# Swaps in a minibinder for ribosomal protein S18-alanine N-acetyltransferase

The target is ribosomal protein S18-alanine N-acetyltransferase from Eubacteriales.

Target sequence: MKIVYYNCEIAEQAVDENQNSCVLAAGTSNAYAQRVAQMEQDSFDDAWTEAMVADSLAQSYNHLWLAEDDAGIPCGYLLANVLGDETELLRIAVNPECRKDGIGQLLMDAYLAFARIDAVRGLLEVRHGNGAAKHLYEKNGYHLLACRKNYYKHPDEDADIYEIAFTENGE

Starting binder sequence: MSLREQIEAIFAEAGRLNEEGDAEGMKALKERMEPLLDELKEEDPELLEEMKKPIKKVMVIMASFAGEPFDPERF

Predicted structure:
Amino acid sequence: MKIVYYNCEIAEQAVDENQNSCVLAAGTSNAYAQRVAQMEQDSFDDAWTEAMVADSLAQSYNHLWLAEDDAGIPCGYLLANVLGDETELLRIAVNPECRKDGIGQLLMDAYLAFARIDAVRGLLEVRHGNGAAKHLYEKNGYHLLACRKNYYKHPDEDADIYEIAFTENGE
Amino acid sequence: MSLREQIEAIFAEAGRLNEEGDAEGMKALKERMEPLLDELKEEDPELLEEMKKPIKKVMVIMASFAGEPFDPERF
């Protein structure tokens, strides 16, 4: 299992101080958007279109982790932002045929190790009834912060807001 | 080649290996980076401080790709 990372400006951040665009040939960015959109269609009733995923990945504050098996078959992904000293987990999906392999945890490990470099806290929103996701988040150090009535639609459902703090480390 | 250019060359190679899915190449690249970081720390600590966050980000990406643990206290 490999965890592949994508961000449109990683080359700029990794190469020098000069503002080099990481806007690769449309093929590279489109390939990631196509793979995520396919997993979206397999995982969600309100799946994002390929165009919506591509628009999201064009934003420099959005970061993608893609889990692939040894044959290069996508098994899951995690999309998050990092803005200043805060990060937000936006979506996580694991292919139902791959869920026994702990792929959700591998994606969380990669995300949290990356995000804590700049962020001091993280947030996420989850359907109140999504016990499996909430267990994953709690296992990784998230704590319930708040609940918002009727936040989700189709069907109507409350959201639980979870928080993680990255600043408990010493000097 | 300057230390900055050597670090930047490793970053560029990491990007290629990540895109290509070359896990063995990525592991080897991480091993090449370690002595360069030691040299940077001794020879140009101001450059190390300037590049510390980009270096950490690339190291986390390399570790995650290779399925290896990342040590956040390496620096």
């Amino acid at each position: 299992m490999k965890i592949v990372y994508y961000n449109c400006e990683i080359a700029e951040q990794a190469v020098d101080e000069n503002q080099n665009s990481c806007v690769l040939a449309a093929g590279t960015s489109n390939a990631y958007a196509q793979r995520v959109a396919q997993m979206e269609q397999d995982s969600f009733d309100d799946a994002w279109t390929e165009a919506m995923v591509a628009d999201s990945l064009a934003q420099s504050y959005n970061h993608l982790w893609l889990a692939e098996d040894d044959a290069g078959i996508p098994c899951g992904y995690l999309l998050a932002n990092v803005l200043g000293d805060e990060t937000e987990l936006l979506r996580i999906a694991v292919n139902p045929e791959c869920r026994k392999d702990g792929i959700g945890q591998l994606l969380m490990d990669a995300y949290l190790a990356f995000a804590r470099i700049d962020a001091v806290r993280g947030l996420l929103e989850v359907r109140h009834g999504n016990g499996a996701a909430k267990h994953l988040y709690e296992k990784n150090g998230y704590h319930l912060l708040a609940c918002r009535k009727n936040y989700y639609k189709h069907p109507d459902e409350d959201a639980d807001i979870y928080e993680i703090a990255f600043t408990e480390n010493g000097e | 080649m300057s230390l900055r250019e050597q670090i930047e060359a490793i970053f560029a190679e990491a990007g290629r290996l990540n895109e290509e899915g070359d896990a063995e190449g990525m592991k080897a690249l991480k091993e090449r980076m370690e002595p360069l970081l030691d040299e940077l720390k001794e020879e140009d600590p101001e450059l190390l401080e300037e590049m510390k966050k980009p270096i950490k980000k690339v190291m986390v990406i390399m570790a995650s790709f290779a399925g290896e643990p990342f040590d956040p206290e390496r620096f």

All structures and binding changes here are computed predictions, not measurements.

## Arg4 to Ile and Glu50 to Gln

Should we expect these binder swaps to change binding relative to the template, the best design so far? Yes, predicted binding worsens. In helix 1, Ile4 loses arginine's faint touch on the target's Glu17, while in helix 3, Gln50 begins to graze the target's Asn20. Such marginal contacts do not explain the decline. The starting design remains the template.

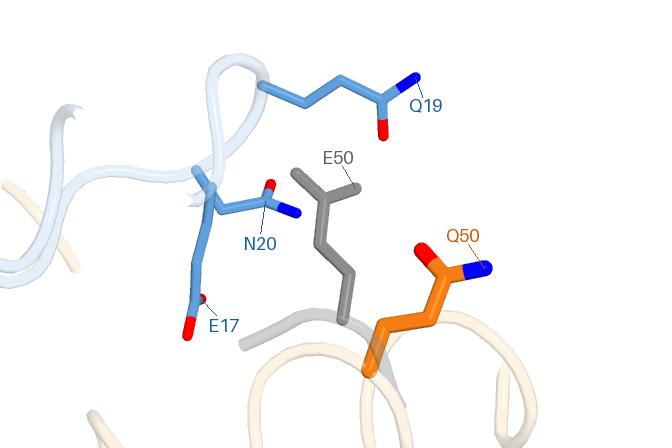
Glu50 to Gln near the target's Glu17, Gln19 and Asn20, with the old side chain gray, the new one orange and target residues blue. The close-ups each come from a single predicted structure, whose polar contacts are dashed; the description keeps to bonds found in a majority of the models.

## Lys53 to Asn and Ser64 to Arg

Do these helix 3 swaps make a better binder? No, a far worse one is predicted, with no reliable placement on the target. In the template, Lys53 lies against the target's Ile117 and forms a salt bridge with Asp118, while Ser64 nestles against the target's Ile3 and Ala110. Asparagine lacks lysine's reach and charge, and arginine may be too large for serine's place, so either could be responsible.

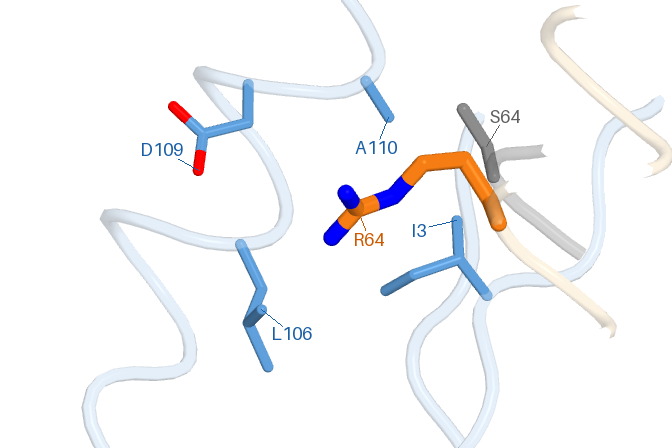
Ser64 to Arg with the target's Ile3, Leu106, Asp109 and Ala110.

## Glu19 to Ala and Lys56 to Met

Is this variant a stronger binder, a weaker one or unchanged? Stronger, by prediction. In helix 3, Met56 rests on the target's Ile117 as lysine did, and a long, uncharged chain plausibly suits that hydrophobic partner better. In helix 1, position 19 goes from brushing the target's Thr28 and Tyr32 to brushing Leu24 and Tyr32. Neither swap can be credited alone, and both enter the template.

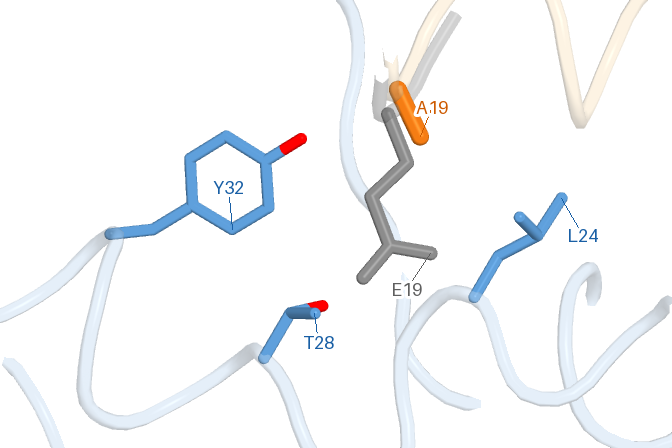
Glu19 to Ala with the target's Leu24, Thr28 and Tyr32.

## Asn18 to Ala and Phe65 to Arg

Would this variant bind better or worse than the template? Far worse, in the model. Ala18, in helix 1, loses asparagine's hydrogen bond to the backbone of the target's Tyr5. In helix 3, Phe65 lay against the target's Lys2, whereas Arg65 contacts Val4 and puts a positive charge near that lysine. The binder shifts, and Ser64 leaves the target's Ala110. The lost bond and the charge repulsion may both contribute.

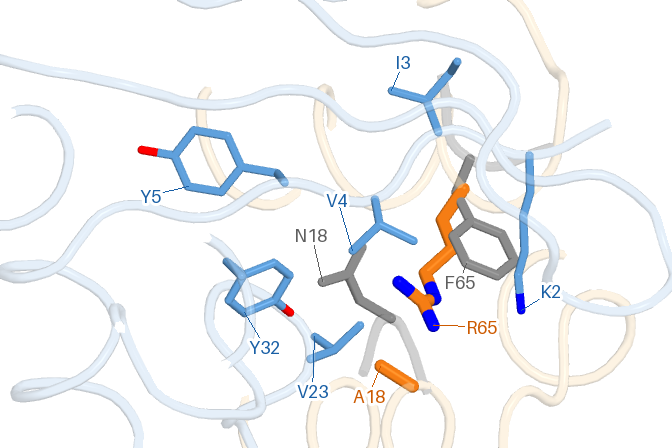
Phe65 to Arg and Asn18 to Ala with the target's Lys2, Ile3, Val4 and Tyr5.

## Ala12 to Thr and Lys57 to Arg

Is binding increased, decreased or unchanged by this pair? Essentially unchanged, as computed. Position 12, in helix 1, makes no lasting target contact with either residue. In helix 3, Arg57 keeps lysine's packing against the target's Phe114 and Ile117 and its salt bridge to Asp118, so either long, positive side chain seems to serve. The template keeps Ala12 and Lys57.

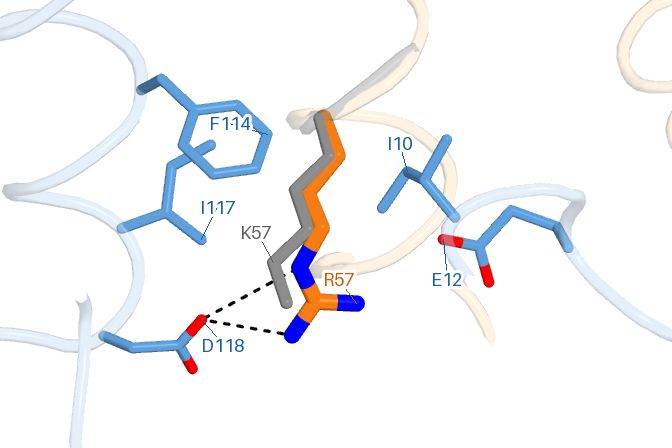
Lys57 to Arg with the target's Phe114, Ile117 and Asp118.

## Lys53 to Ile and Phe65 to Trp

Should these helix 3 swaps leave binding intact, or change it? They are predicted to change it greatly for the worse, leaving no trustworthy bound structure. Isoleucine cannot reproduce Lys53's salt bridge to the target's Asp118, and tryptophan may be too bulky where Phe65 meets the target's Lys2. Their separate effects are unknown.

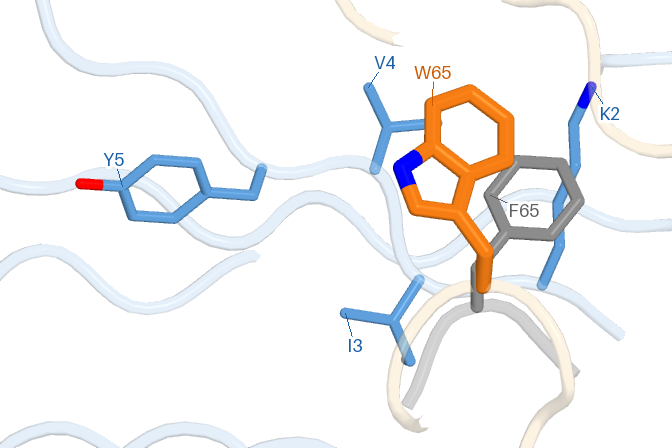
Phe65 to Trp with the target's Lys2, Ile3, Val4 and Tyr5.

## Met56 to Val and Lys57 to Arg

Do these neighboring swaps improve the binder? No, predicted binding is far worse, and the binder's placement becomes uncertain. Arg57 was tolerated earlier, so suspicion falls on Val56. Short and branched near the backbone, valine favors helices less than methionine and may cover the target's Ile117 poorly.

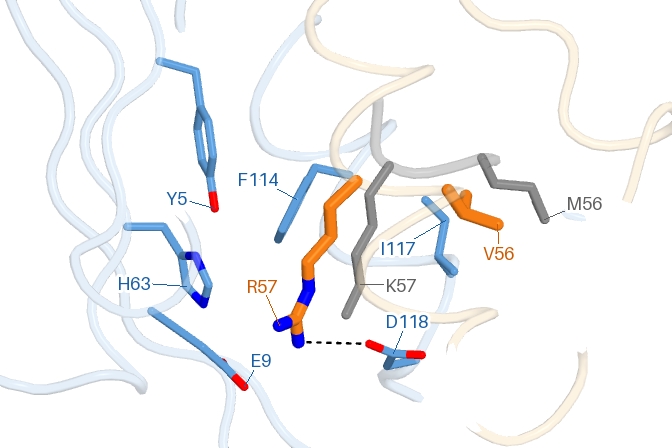
Lys57 to Arg and Met56 to Val with the target's Phe114, Ile117 and Asp118.

## Gly21 to Asn and Met56 to Ala

Does this pair count as stronger, weaker or no change? Much weaker, the model predicts. Gly21, in a loop, hydrogen-bonds through its backbone to the target's Lys2, and Asn21 both bonds to and leans on that residue. Ala56 still reaches the target's Ile117, with much less side chain to offer. The binder shifts, and Ser64 trades contact with the target's Ala110 for a backbone hydrogen bond to Ile3. The loop may need glycine's flexibility, position 56 may need length, or both.

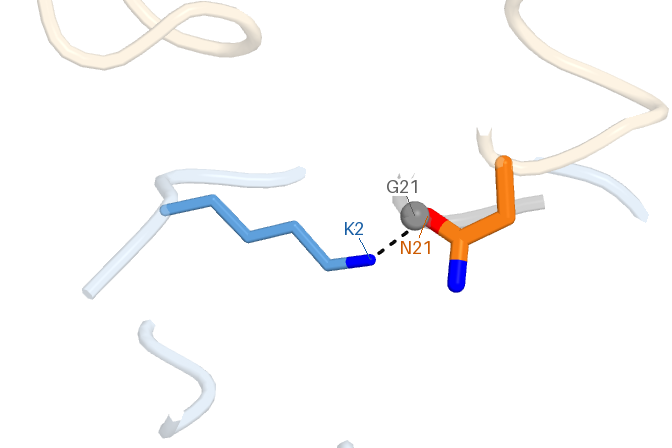
Gly21 to Asn with the target's Lys2.

## Asn18 to Tyr

Would this swap bind better or worse than the template? Far worse, by prediction. Tyr18 still hydrogen-bonds to the backbone of the target's Tyr5 and adds packing against Val4, Tyr5 and Ala25. However, the binder moves, and Ser64 again gives up the target's Ala110 for a backbone bond to Ile3. The large ring may win its contacts at the expense of the overall fit.

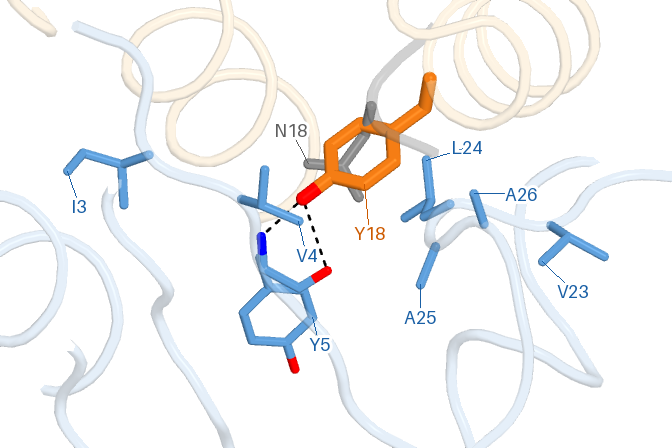
Asn18 to Tyr with the target's Val4, Tyr5 and Ala25.

## Lys53 to His

Does this swap increase binding, decrease it or leave it unchanged? Computed binding decreases. His53 stays against the target's Ile117, but the salt bridge to Asp118 becomes a hydrogen bond and the binder shifts. Histidine is shorter and mostly uncharged, which suggests that lysine's reach and charge matter here.

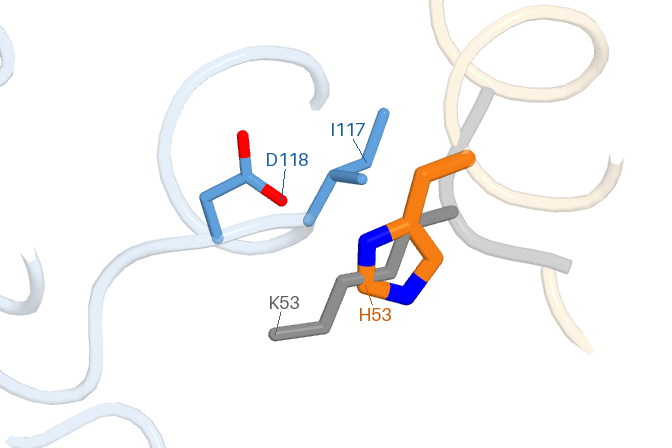
Lys53 to His with the target's Ile117 and Asp118.

## Phe65 to Leu

Should we expect this swap to alter binding? Yes, for the better, according to the model. Leu65 keeps the contact with the target's Lys2 and gains a backbone-to-backbone hydrogen bond with Ile3. A smaller hydrophobic side chain may let the end of helix 3 settle against this target strand. Ser64 loses the target's Ala110 here too, so that contact appears dispensable. Leu65 joins the template.

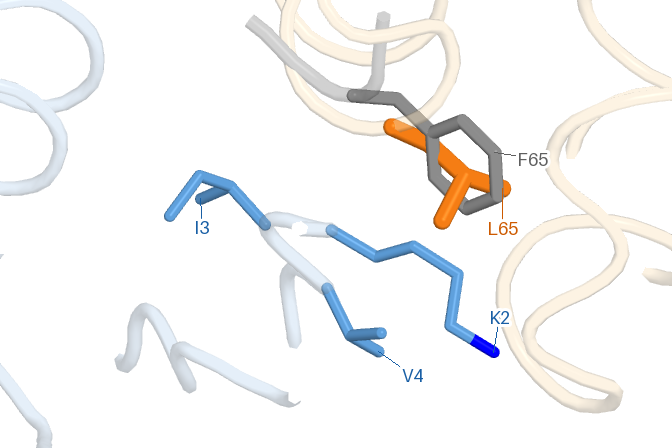
Phe65 to Leu with the target's Lys2, Ile3 and Val4.

## Glu8 to Ile and Asn18 to Leu

Do these helix 1 swaps make a better binder? No, a worse one is predicted. Position 8 has no persistent target contact before or after. Leu18 lies against the target's Val4 and Tyr5 but cannot make asparagine's hydrogen bond to the Tyr5 backbone. That loss is the likelier cause, though Ile8 may contribute.

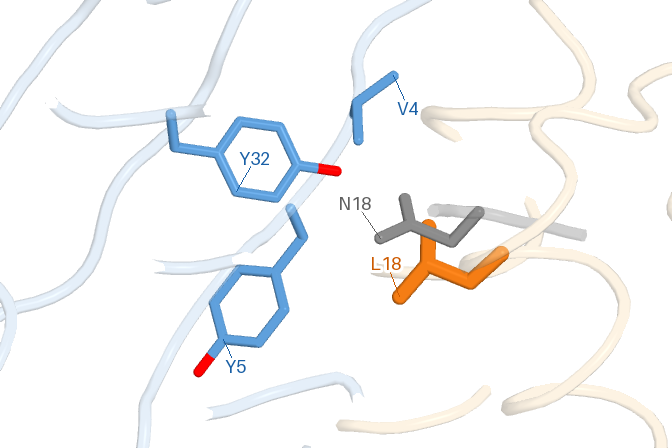
Asn18 to Leu with the target's Val4, Tyr5 and Tyr32.

## Ser64 to Leu

Does this swap give a stronger binder, a weaker one or no change? A much weaker one, as modelled. Ser64 sits against the target's Ile3, whereas Leu64 contacts Ala110 instead. The binder's Asn18 gains packing on the target's Tyr5, but Leu65 loses its backbone bond to Ile3. The extra bulk probably pries the helix end away from the strand.

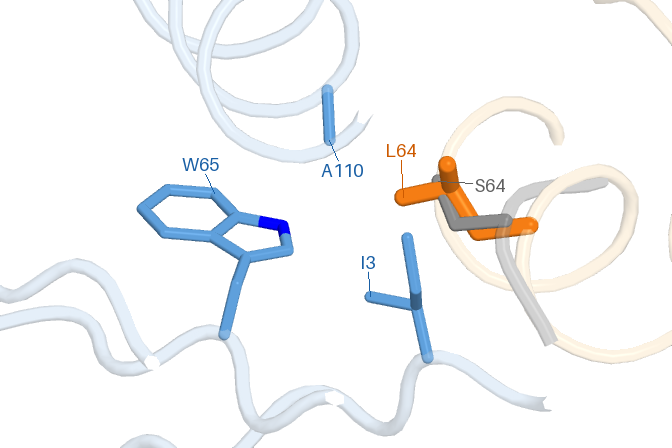
Ser64 to Leu with the target's Ile3, Trp65 and Ala110.

## Ala23 to Leu and Val60 to Phe

Would this variant bind better or worse than the template? It is predicted to be far worse, with no dependable bound arrangement. In the template, Ala23 in helix 2 touches the target's Lys2, and Val60 in helix 3 fits against the target's Ala113 and Phe114. Both swaps enlarge a small side chain at the interface, so crowding at either site is plausible.

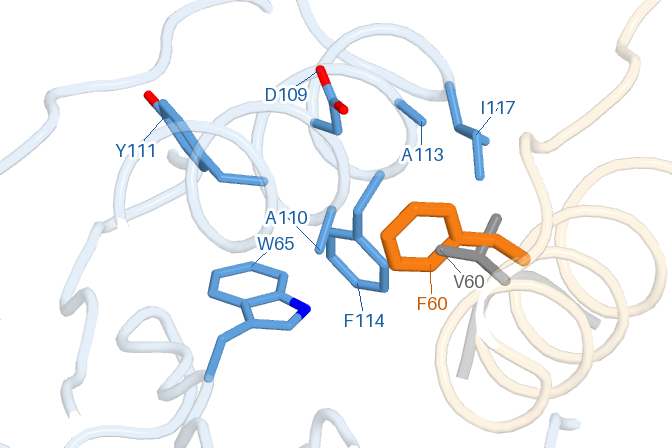
Val60 to Phe with the target's Ala110, Ala113, Phe114 and Ile117.

## Leu65 to Glu

Is binding increased, decreased or unchanged by this swap? Sharply decreased, in the prediction. Glu65 touches the target's Ile3 but loses both the backbone bond to it and the packing on Lys2. Despite its opposite charge, it forms no salt bridge with that lysine. The position seems to favor hydrophobic contact with the lysine's carbon chain.

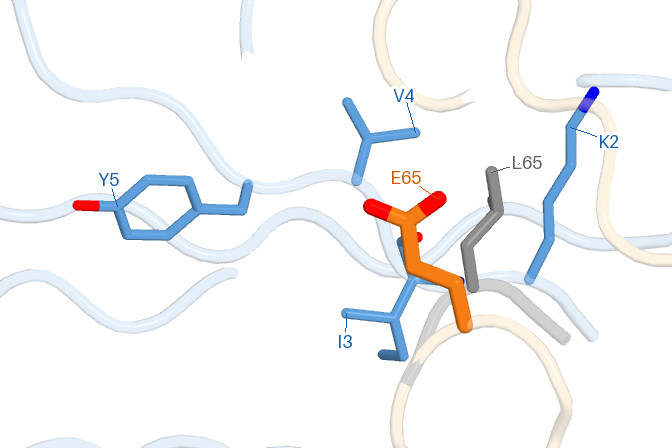
Leu65 to Glu with the target's Lys2, Ile3, Val4 and Tyr5.

## Lys53 to Leu

Should this swap leave binding intact, or change it? The model expects a change for the worse. Leu53 only skims the target's Ile117 and Asp118, giving up both lysine's packing and its salt bridge. As with histidine, a shorter side chain without the positive charge appears to be a poor substitute, and the template keeps Lys53.

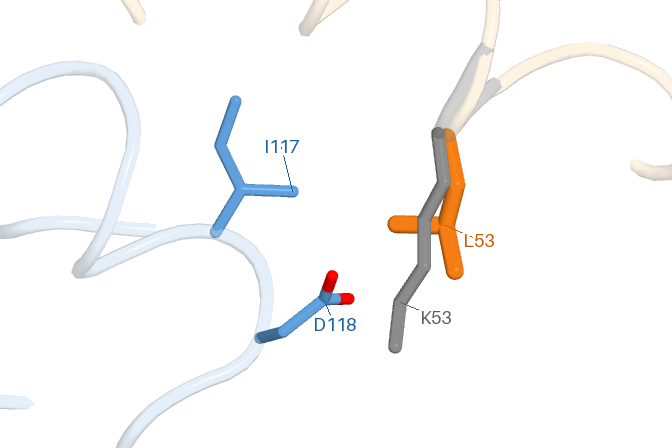
Lys53 to Leu with the target's Ile117 and Asp118.

## What does this target want from a binder?

The best design carries Glu19 to Ala, Lys56 to Met and Phe65 to Leu. It is predicted to bind far better than the starting design, with a confidently modelled interface.

Final binder sequence: MSLREQIEAIFAEAGRLNAEGDAEGMKALKERMEPLLDELKEEDPELLEEMKKPIMKVMVIMASLAGEPFDPERF

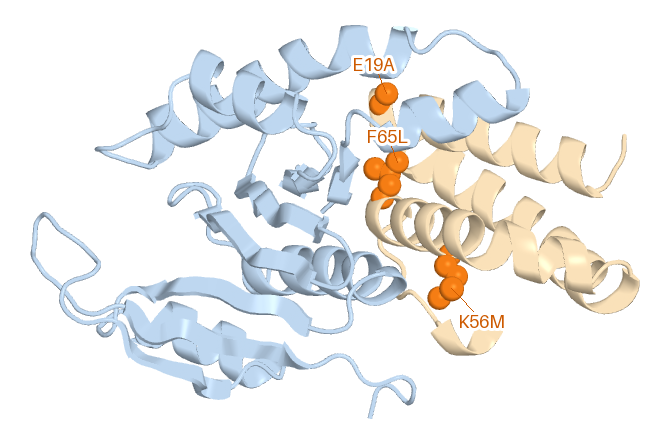
The final complex, with the target pale blue, the binder pale orange and side chains that differ from the start as orange spheres.

Against the target's helical patch, the predictions favor long, positive side chains at binder positions 53 and 57, each covering Ile117 and pairing with Asp118. Lysine does best of those tried at 53, while arginine also serves at 57. Position 56 seems to suit a long, flexible chain such as methionine, though its gain comes together with Ala19. The binder's Val60 supplies compact hydrophobic packing on the target's Ala113 and Phe114, and Ile61, never varied, spans the target's Tyr5 and Phe114.

Along the target's strand from Lys2 to Tyr5, the predictions favor backbone hydrogen bonds and modest side chains. The binder's Asn18 bonds to Tyr5, Gly21 and Ala23 meet Lys2, and a small Ser64 sits against Ile3. Leucine at 65 covers the target's Lys2 while its backbone bonds to Ile3.

The predictions disfavor losing the charge at binder position 53, adding charge at 65 and adding bulk at 18 or 64. Paired swaps give less certain warnings against shortening 56 or enlarging 21, 23, 60 or 65. Extra contacts alone are a poor guide here, since they can accompany a shifted binder and much weaker predicted binding.